# Shaping a minibinder against adenylate kinase

The target, a bacterial adenylate kinase: MRLVLLGPPGVGKGTQAKQLEKKYRIPQISTGDILRASLRDGTPLGLRAKSYIEKGKLVPDDVIINLIRERLQKNDCKNGFILDGFPRSIPQAEALDIMLNELNTPLHSVVNIEVPGEKIINRLKNRRICRKCAKDFNLITNPPPADMKCPECGGEIFQRNDDKEVTIQNRLAVYDKETAPLIEYYSGKKILRTVNGYNKHEEVHDSIIMVLEGVH

The starting binder, 65 residues long: QSSPIEQAQSFLNIFLEQFLDGDDEERDRELAEEIVEIIAEELGLDAEEYRELEEYAERWVELFQ

The predicted pose of the binder on its target:
């Protein structure tokens, strides 16, 4: 099972990736994690990436693609993988397709977790989180205690600055410019699978399994 | 004629915009910490500038959550 996950910020894409990792026993592949590991280990690709970071320049797509190529050839990827956070552009998607064809490991599906932007804004502006243990609350659907103390650990419950509506709108604008065109790209390749992301995490997970294994 | 800290923040903006995804706060923070260390070493930041860059990076991580 070889997957790409797409979705706007705040849709719960990371949670779904972890659930799919457990379900299919395939690794979640984050480009940030791959890069951090290569930088720390001082690999040739890590040193190339470091040279761009030191100059304040974007890491070229060929460096990122080769980092992914090295990662996908590890033994834990032989039954598949979940790419999260890549691709973020049409040129990256095209380069990924070329690389995966060279490895004879084409994508099975691209899962698009869809939520209307207004619902993302409402969910995020009502979200509260424990500063100590990171437990999630929502003023409407799962309210915190009146004293704003976490019932599990006693930590302070607060609203993150980035959950404010203006910050959320900026994040959605970035997504629309960079990532939303990938929906059309993968739909044209006939591997796009869209699910409704405005549900409980377990229901979203079940919907993803249905489109990956089902008759739809 | 940017100061070292202003140059470091400019470098950090470019990299974090490229790689942060907001899917896992701890992963994003760990990546940001690694990049802060690389930039601080390259630009020769002192301890106060290093802490200032760390705080700047934390604001980036929060924006993606």
């Amino acid at each position: 099972m070889r997957l790409v996950l797409l979705g706007p910020p705040g849709v719960g894409k990371g949670t779904q990736a972890k659930q799919l990792e457990k379900k299919y026993r395939i690794p979640q592949i984050s480009t940030g994690d791959i890069l951090r590991a290569s930088l720390r280990d001082g690999t040739p690709l890590g040193l190339r990436a470091k040279s761009y970071i030191e100059k304040g320049k974007l890491v070229p797509d060929d460096v990122i693609i080769n980092l992914i190529r090295e990662r996908l050839q590890k033994n834990d990827c032989k039954n598949g993988f979940i790419l999260d956070g890549f691709p973020r552009s049409i040129p990256q998607a095209e380069a990924l397709d070329i690389m995966l064809n060279e490895l004879n490991t084409p994508l099975h599906s691209v899962v698009n977790i869809e939520v209307p932007g207004e619902k993302i804004i409402n969910r995020l502006k009502n979200r509260r989180i424990c500063r100590k243990c990171a437990k999630d609350f929502n003023l409407i659907t799962n309210p915190p205690p009146a004293d704003m103390k976490c019932p599990e650990c006693g930590g302070e419950i607060f609203q993150r600055n980035d959950d404010k509506e203006v910050t959320i709108q900026n994040r959605l604008a970035v997504y629309d410019k960079e990532t939303a065109p990938l929906i059309e790209y993968y739909s044209g390749k006939k591997i796009l699978r869209t699910v409704n992301g405005y549900n409980k995490h377990e229901e979203v997970h079940d919907s993803i399994i249905m489109v990956l294994e089902g008759v739809h | 004629q940017s100061s070292p800290i202003e140059q470091a923040q400019s470098f950090l903006n470019i990299f974090l915009e490229q790689f942060l995804d907001g899917d896992d706060e701890e992963r994003d923070r760990e990546l940001a910490e690694e990049i802060v260390e690389i930039i601080a070493e390259e630009l020769g930041l002192d301890a106060e500038e290093y802490r200032e860059l760390e705080e700047y990076a934390e604001r980036w991580v929060e924006l993606f959550q």

The site has a largely nonpolar patch, formed by target L35, I53, L58, V59 and I64, which meets the binder's first two helices. The loop between them reaches target K13 and D84, helix 2 passes target D33 and R36, and the binder's C-terminus lies by target R127 and R171.

All structures and binding outcomes here are computed, not measured. Each design adds mutations to the best binder so far, called the template.

## The C-terminus and the helix faces

Q: What does E62->R/Q65->N do at the binder's C-terminus?

A: It gives a better predicted binder, which becomes the template. E62 only grazes target D162, whereas R62 makes a backbone hydrogen bond to target K164. N65 keeps the backbone bond to target R127 and trades target R171 for K164. Binder D21 gains a backbone bond to target R171. The tail may be better seated, though neither mutation is tested alone.

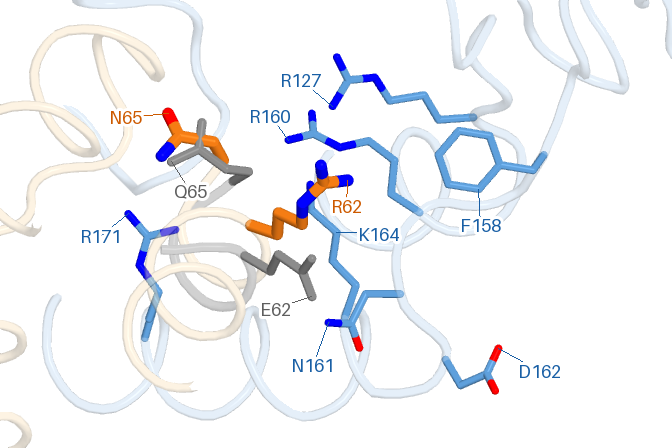
E62->R/Q65->N, with old side chains gray, new ones orange, and target residues including R127, K164 and R171 blue. Dashes in these pictures mark polar contacts in a single prediction; only those that persist from model to model count as bonds in the text.

Q: How does F11->L/R27->K/L63->A, one mutation per helix, fare?

A: It is predicted to bind far worse. F11 covers target E54, K55 and G56, but leucine reaches only G56. K27 retains the salt bridge to target D33 while losing target S30 and D84. A63 leaves target D163 and T167 for D162. Smaller side chains plausibly cover too little surface, but the blame cannot be divided.

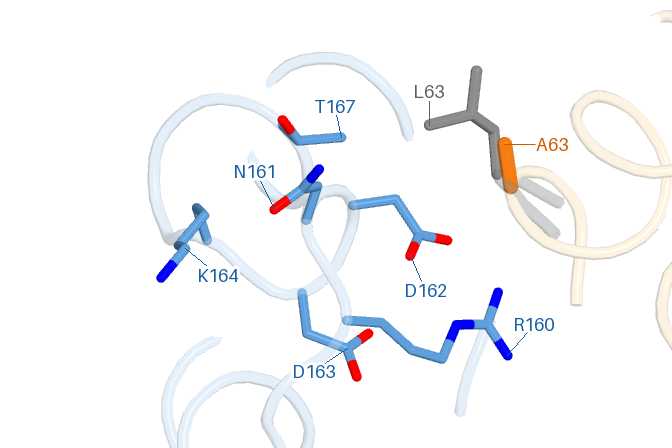
L63->A beside target D162, D163 and T167.

Q: What about E42->K/L63->R, in helices 2 and 3?

A: Predicted binding is about the same, and the template stays. K42 still rests against target E54, now without two acids side by side. R63 exchanges packing on target D163 and T167 for a backbone bond to target R171. The effects may cancel, or both may be small.

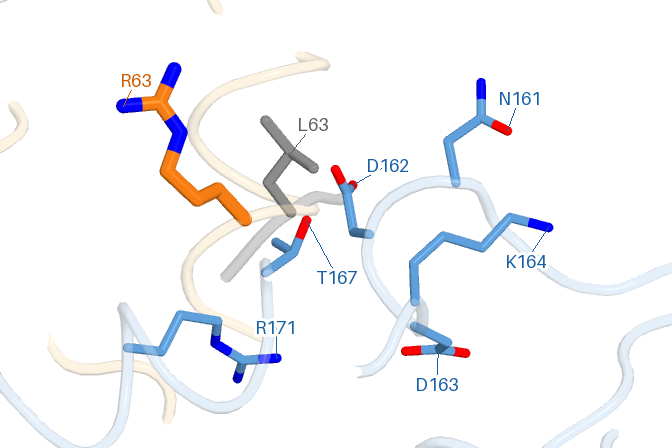
L63->R near target D163, T167 and R171.

## The loop and its flanks

Q: Suppose the loop takes D21->Y/G22->R?

A: By the model, this design is much less likely to bind. Y21 loses aspartate's backbone bond to target R171 and merely brushes target K13 and R88. R22 hardly reaches target D84, and neighbouring binder D23 loses its salt bridge to target K13. Bulky replacements, one removing a flexible glycine, may reshape the loop.

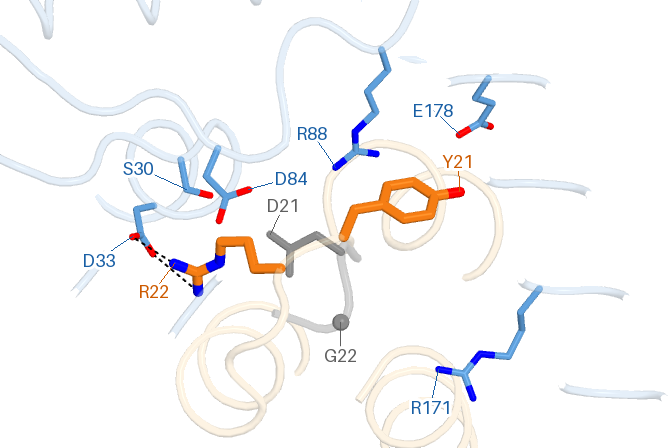
D21->Y/G22->R with target D84, R88 and R171.

Q: What follows from F19->H/D23->E/F64->E, across helix 1, the loop and helix 3?

A: A far poorer predicted binder results, with no reliable placement on the target. In the template, F19 nestles against target L35, V59 and I64, D23 pairs with target K13, and F64 lies against target R171. Polar histidine may suit that nonpolar patch badly, but there are no trustworthy new contacts to confirm it.

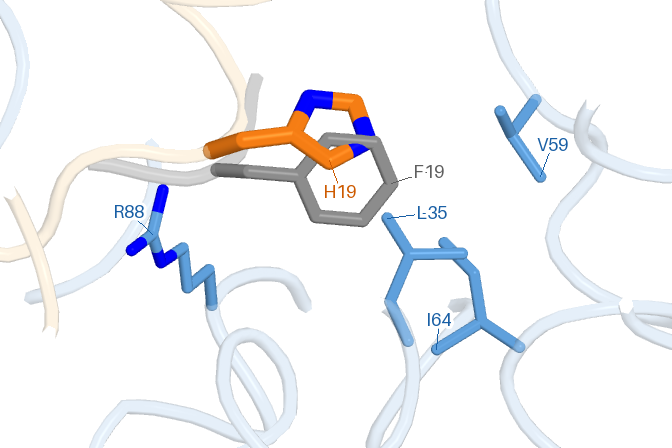
F19->H laid onto the template's pose, with target L35, V59 and I64.

Q: And E25->D/E42->L, both in helix 2?

A: The design is predicted to bind much worse. E25 only skims target R160, and D25 has no lasting contact. L42 still touches target E54. Elsewhere, binder F11 loses its packing with target E54, and binder E34 with target R36. The small changes at the mutated positions do not explain so large a drop.

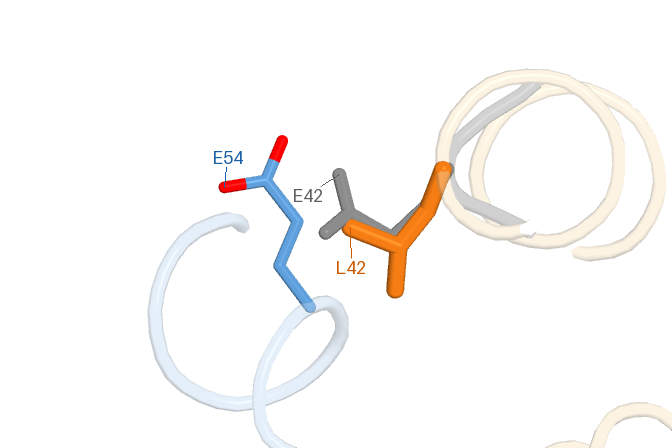
E42->L beside target E54.

## The helix faces and the tail

Q: How does E34->H/L63->F, in helices 2 and 3, compare?

A: It is a poorer predicted binder. H34 keeps target L39 but gives up packing on target R36 and a salt bridge to target R40. F63 shifts onto target R171, while binder F64 and N65 lose backbone bonds to target R171 and K164, respectively. The lost charge pair, the disturbed tail or both could contribute.

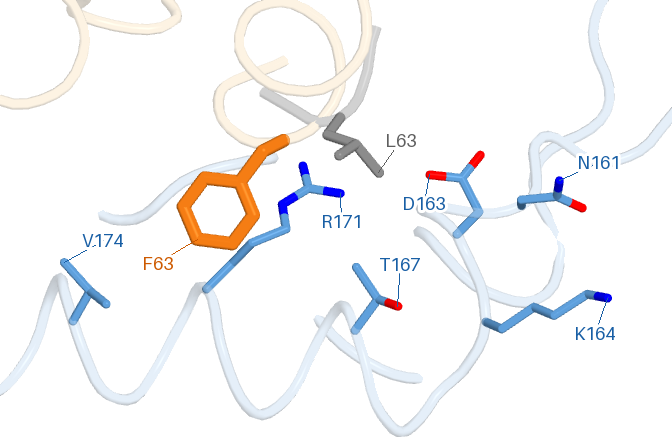
L63->F among target D163, T167 and R171.

Q: What happens with F15->V/R27->Q/E34->A, in helices 1 and 2?

A: The model finds it about as likely to bind, and the template is kept. F15 spans target Y52, I53, G56, K57 and V59, while valine holds only I53. Q27 still touches target D33 but cannot form salt bridges, and A34 loses the pairing with target R40. Gains elsewhere, such as binder F19 meeting target G32, may compensate. Evidently, losing contacts need not harm the prediction.

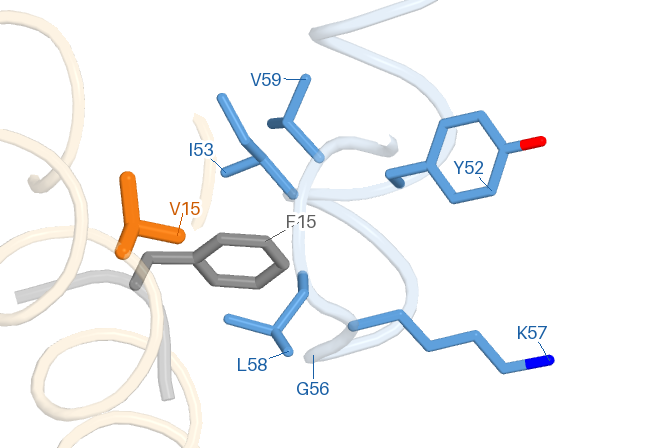
F15->V facing target Y52, I53 and V59.

Q: What if that helix 1 mutation accompanies a terminal one, as F15->V/N65->H?

A: Again, predicted binding is essentially unchanged, and neither mutation is carried forward. V15 contacts only target I53. H65 keeps the backbone bond to target R127 and swaps target K164 for R160. Both valine designs suggest that the ring at binder position 15 is dispensable.

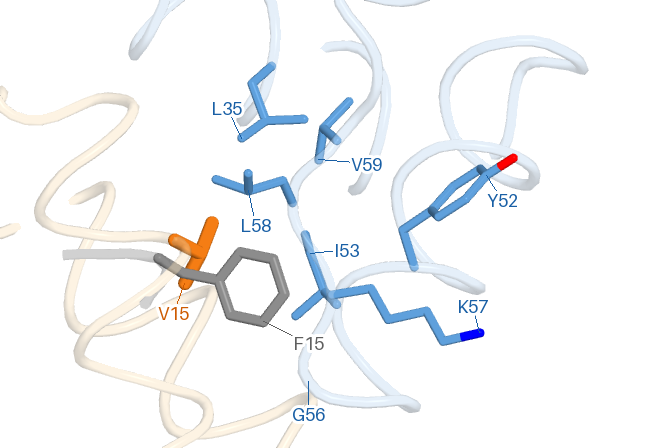
F15->V with target L35, I53 and V59.

Q: Where does R27->Q/I35->L, within helix 2, leave the binder?

A: It is predicted to bind worse. Q27 again forfeits the salt bridges to target D33 and D84, while the new leucine meets target I53 as isoleucine does. Since Q27 is tolerated in other company, the altered branching at binder position 35 may matter, but the contacts do not settle this.

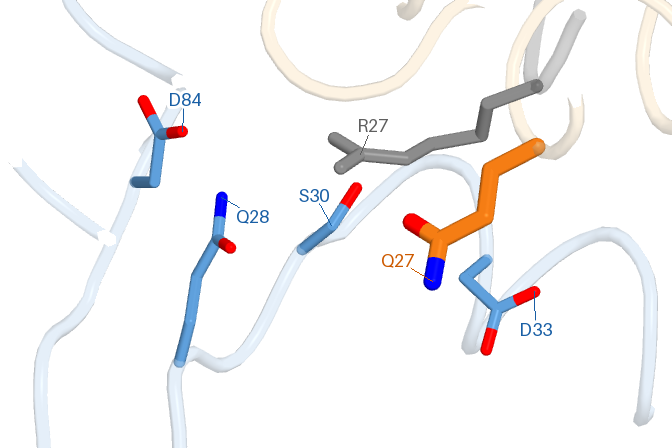
R27->Q near target S30, D33 and D84.

Q: What comes of P4->A/F11->L/R27->K, in the first two helices?

A: This is a much poorer predicted binder. Neither proline nor alanine at binder position 4 steadily touches the target. L11 again loses target E54 and K55, and K27 loses target S30 and D84. Two large drops now share F11->L/R27->K, which casts suspicion on the pair without separating its members.

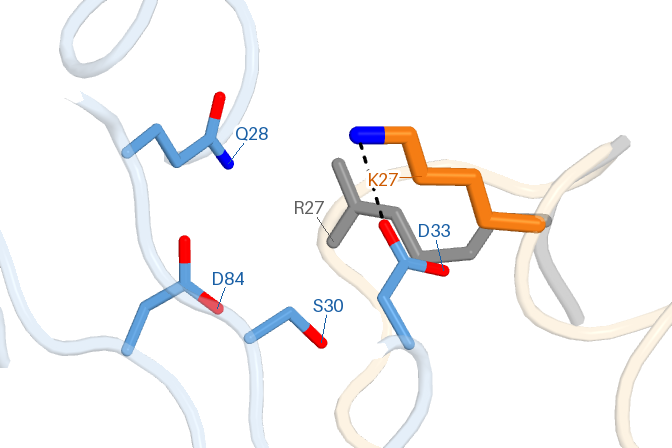
R27->K near target S30, D33 and D84.

## The nonpolar patch and its rim

Q: What do the aromatic substitutions F19->W/R27->F/I38->Y bring to helices 1 and 2?

A: They make binding far less likely, by the model, and no dependable bound arrangement emerges. The template's F19 sits in the nonpolar patch, its R27 pairs with target acids, and its I38 lies against target L39, K50 and I53. The new rings may crowd these surfaces, though that remains an inference.

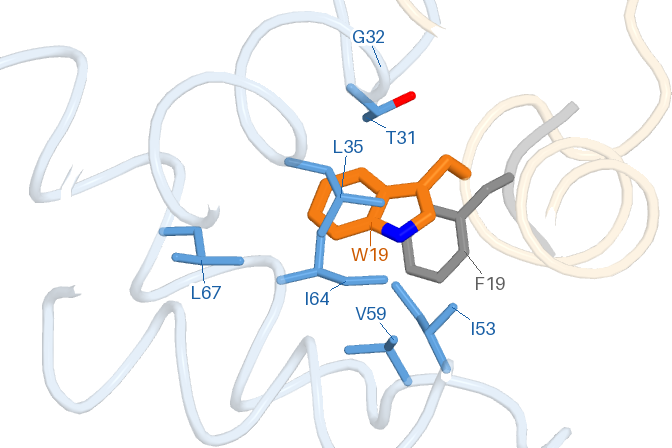
F19->W laid onto the template's pose, with target L35, V59 and I64.

Q: How about D23->V/E25->V/I38->R, in the loop and helix 2?

A: It is predicted to bind far worse, and its position on the target is uncertain. Valine cannot reproduce binder D23's salt bridge to target K13, while E25 has little contact to lose. R38 would put a long, charged side chain beside target L39 and I53. Positions 23 and 38 are the likelier suspects, but neither is isolated.

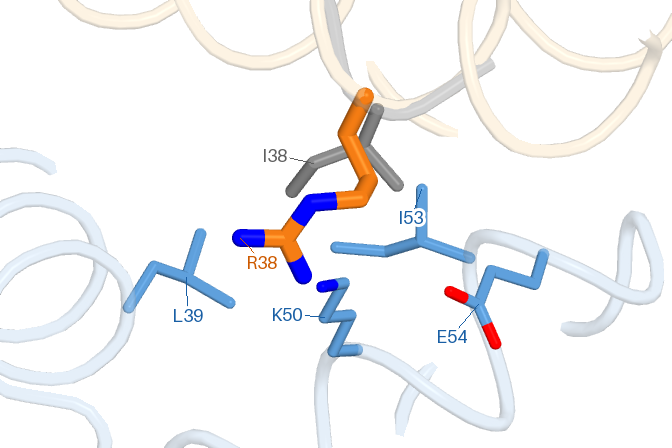
I38->R laid onto the template's pose, with target L39, K50 and I53.

Q: What is the effect of E17->H/L20->V/E42->K, in helix 1, the loop and helix 2?

A: The design is predicted to bind better and becomes the template. H17 makes a backbone bond to target R88, which E17 only grazes, while V20 gives up leucine's backbone bond to that arginine. K42 stays against target E54, plausibly easing repulsion. Yet K42 brings no net gain alongside R63, so it cannot take sole credit.

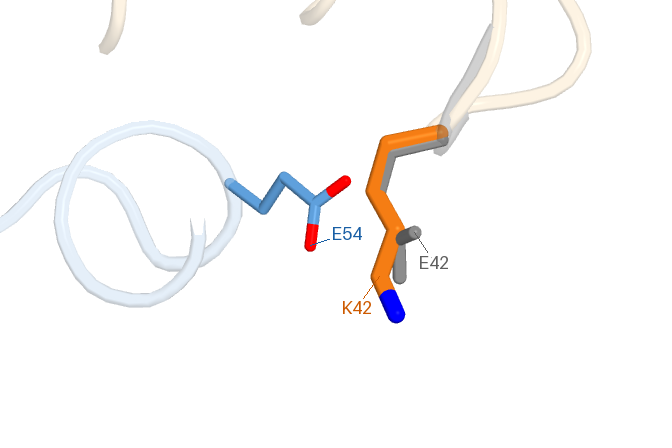
E42->K beside target E54.

Q: On this template, what does I14->E/L63->R do in helices 1 and 3?

A: It yields a far poorer predicted binder. I14 rests on target G56 and L58, but glutamate scarcely reaches L58. R63 leaves target D163 and K164 for D162 and a backbone bond to R171. Binder Q18 also loses its backbone bond to target R88. Because R63 is tolerated earlier, burdening helix 1's nonpolar face with charge seems the likelier cause.

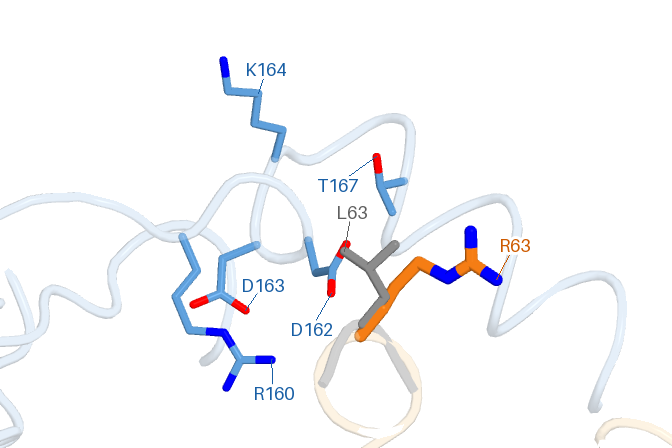
L63->R near target D162, D163 and K164.

## The whole interface

The best predicted binder overall carries E17->H/L20->V/E42->K/E62->R/Q65->N: QSSPIEQAQSFLNIFLHQFVDGDDEERDRELAEEIVEIIAEKLGLDAEEYRELEEYAERWVRLFN

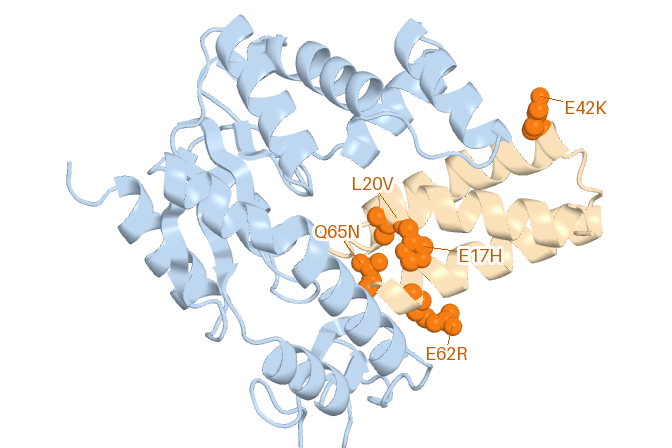
The final complex, with the target pale blue, the binder pale orange and side chains that differ from the start as orange spheres.

Mutations always arrive in groups here, so preferences at single positions are inferences. The predictions favor a nonpolar binder face: F11 and I14 around target G56, F19 against target L35, V59 and I64, and I35 and I38 along the target helix bearing I53. Binder position 15 can be as small as valine.

Around that face, they favor keeping binder Q18 for hydrogen bonds to target V59 and R88, and the small loop residues D21, G22 and D23, the last paired with target K13. Binder R27 and E34 complement target charges, though neither is indispensable. The favored additions are H17 and V20 near target R88 together with K42 opposite target E54, and R62 with N65, whose backbones engage target K164 and R127.

The predictions argue against charge at binder positions 14 and 38, histidine or tryptophan at 19, bulky residues at 21 and 22, and the pair F11->L/R27->K.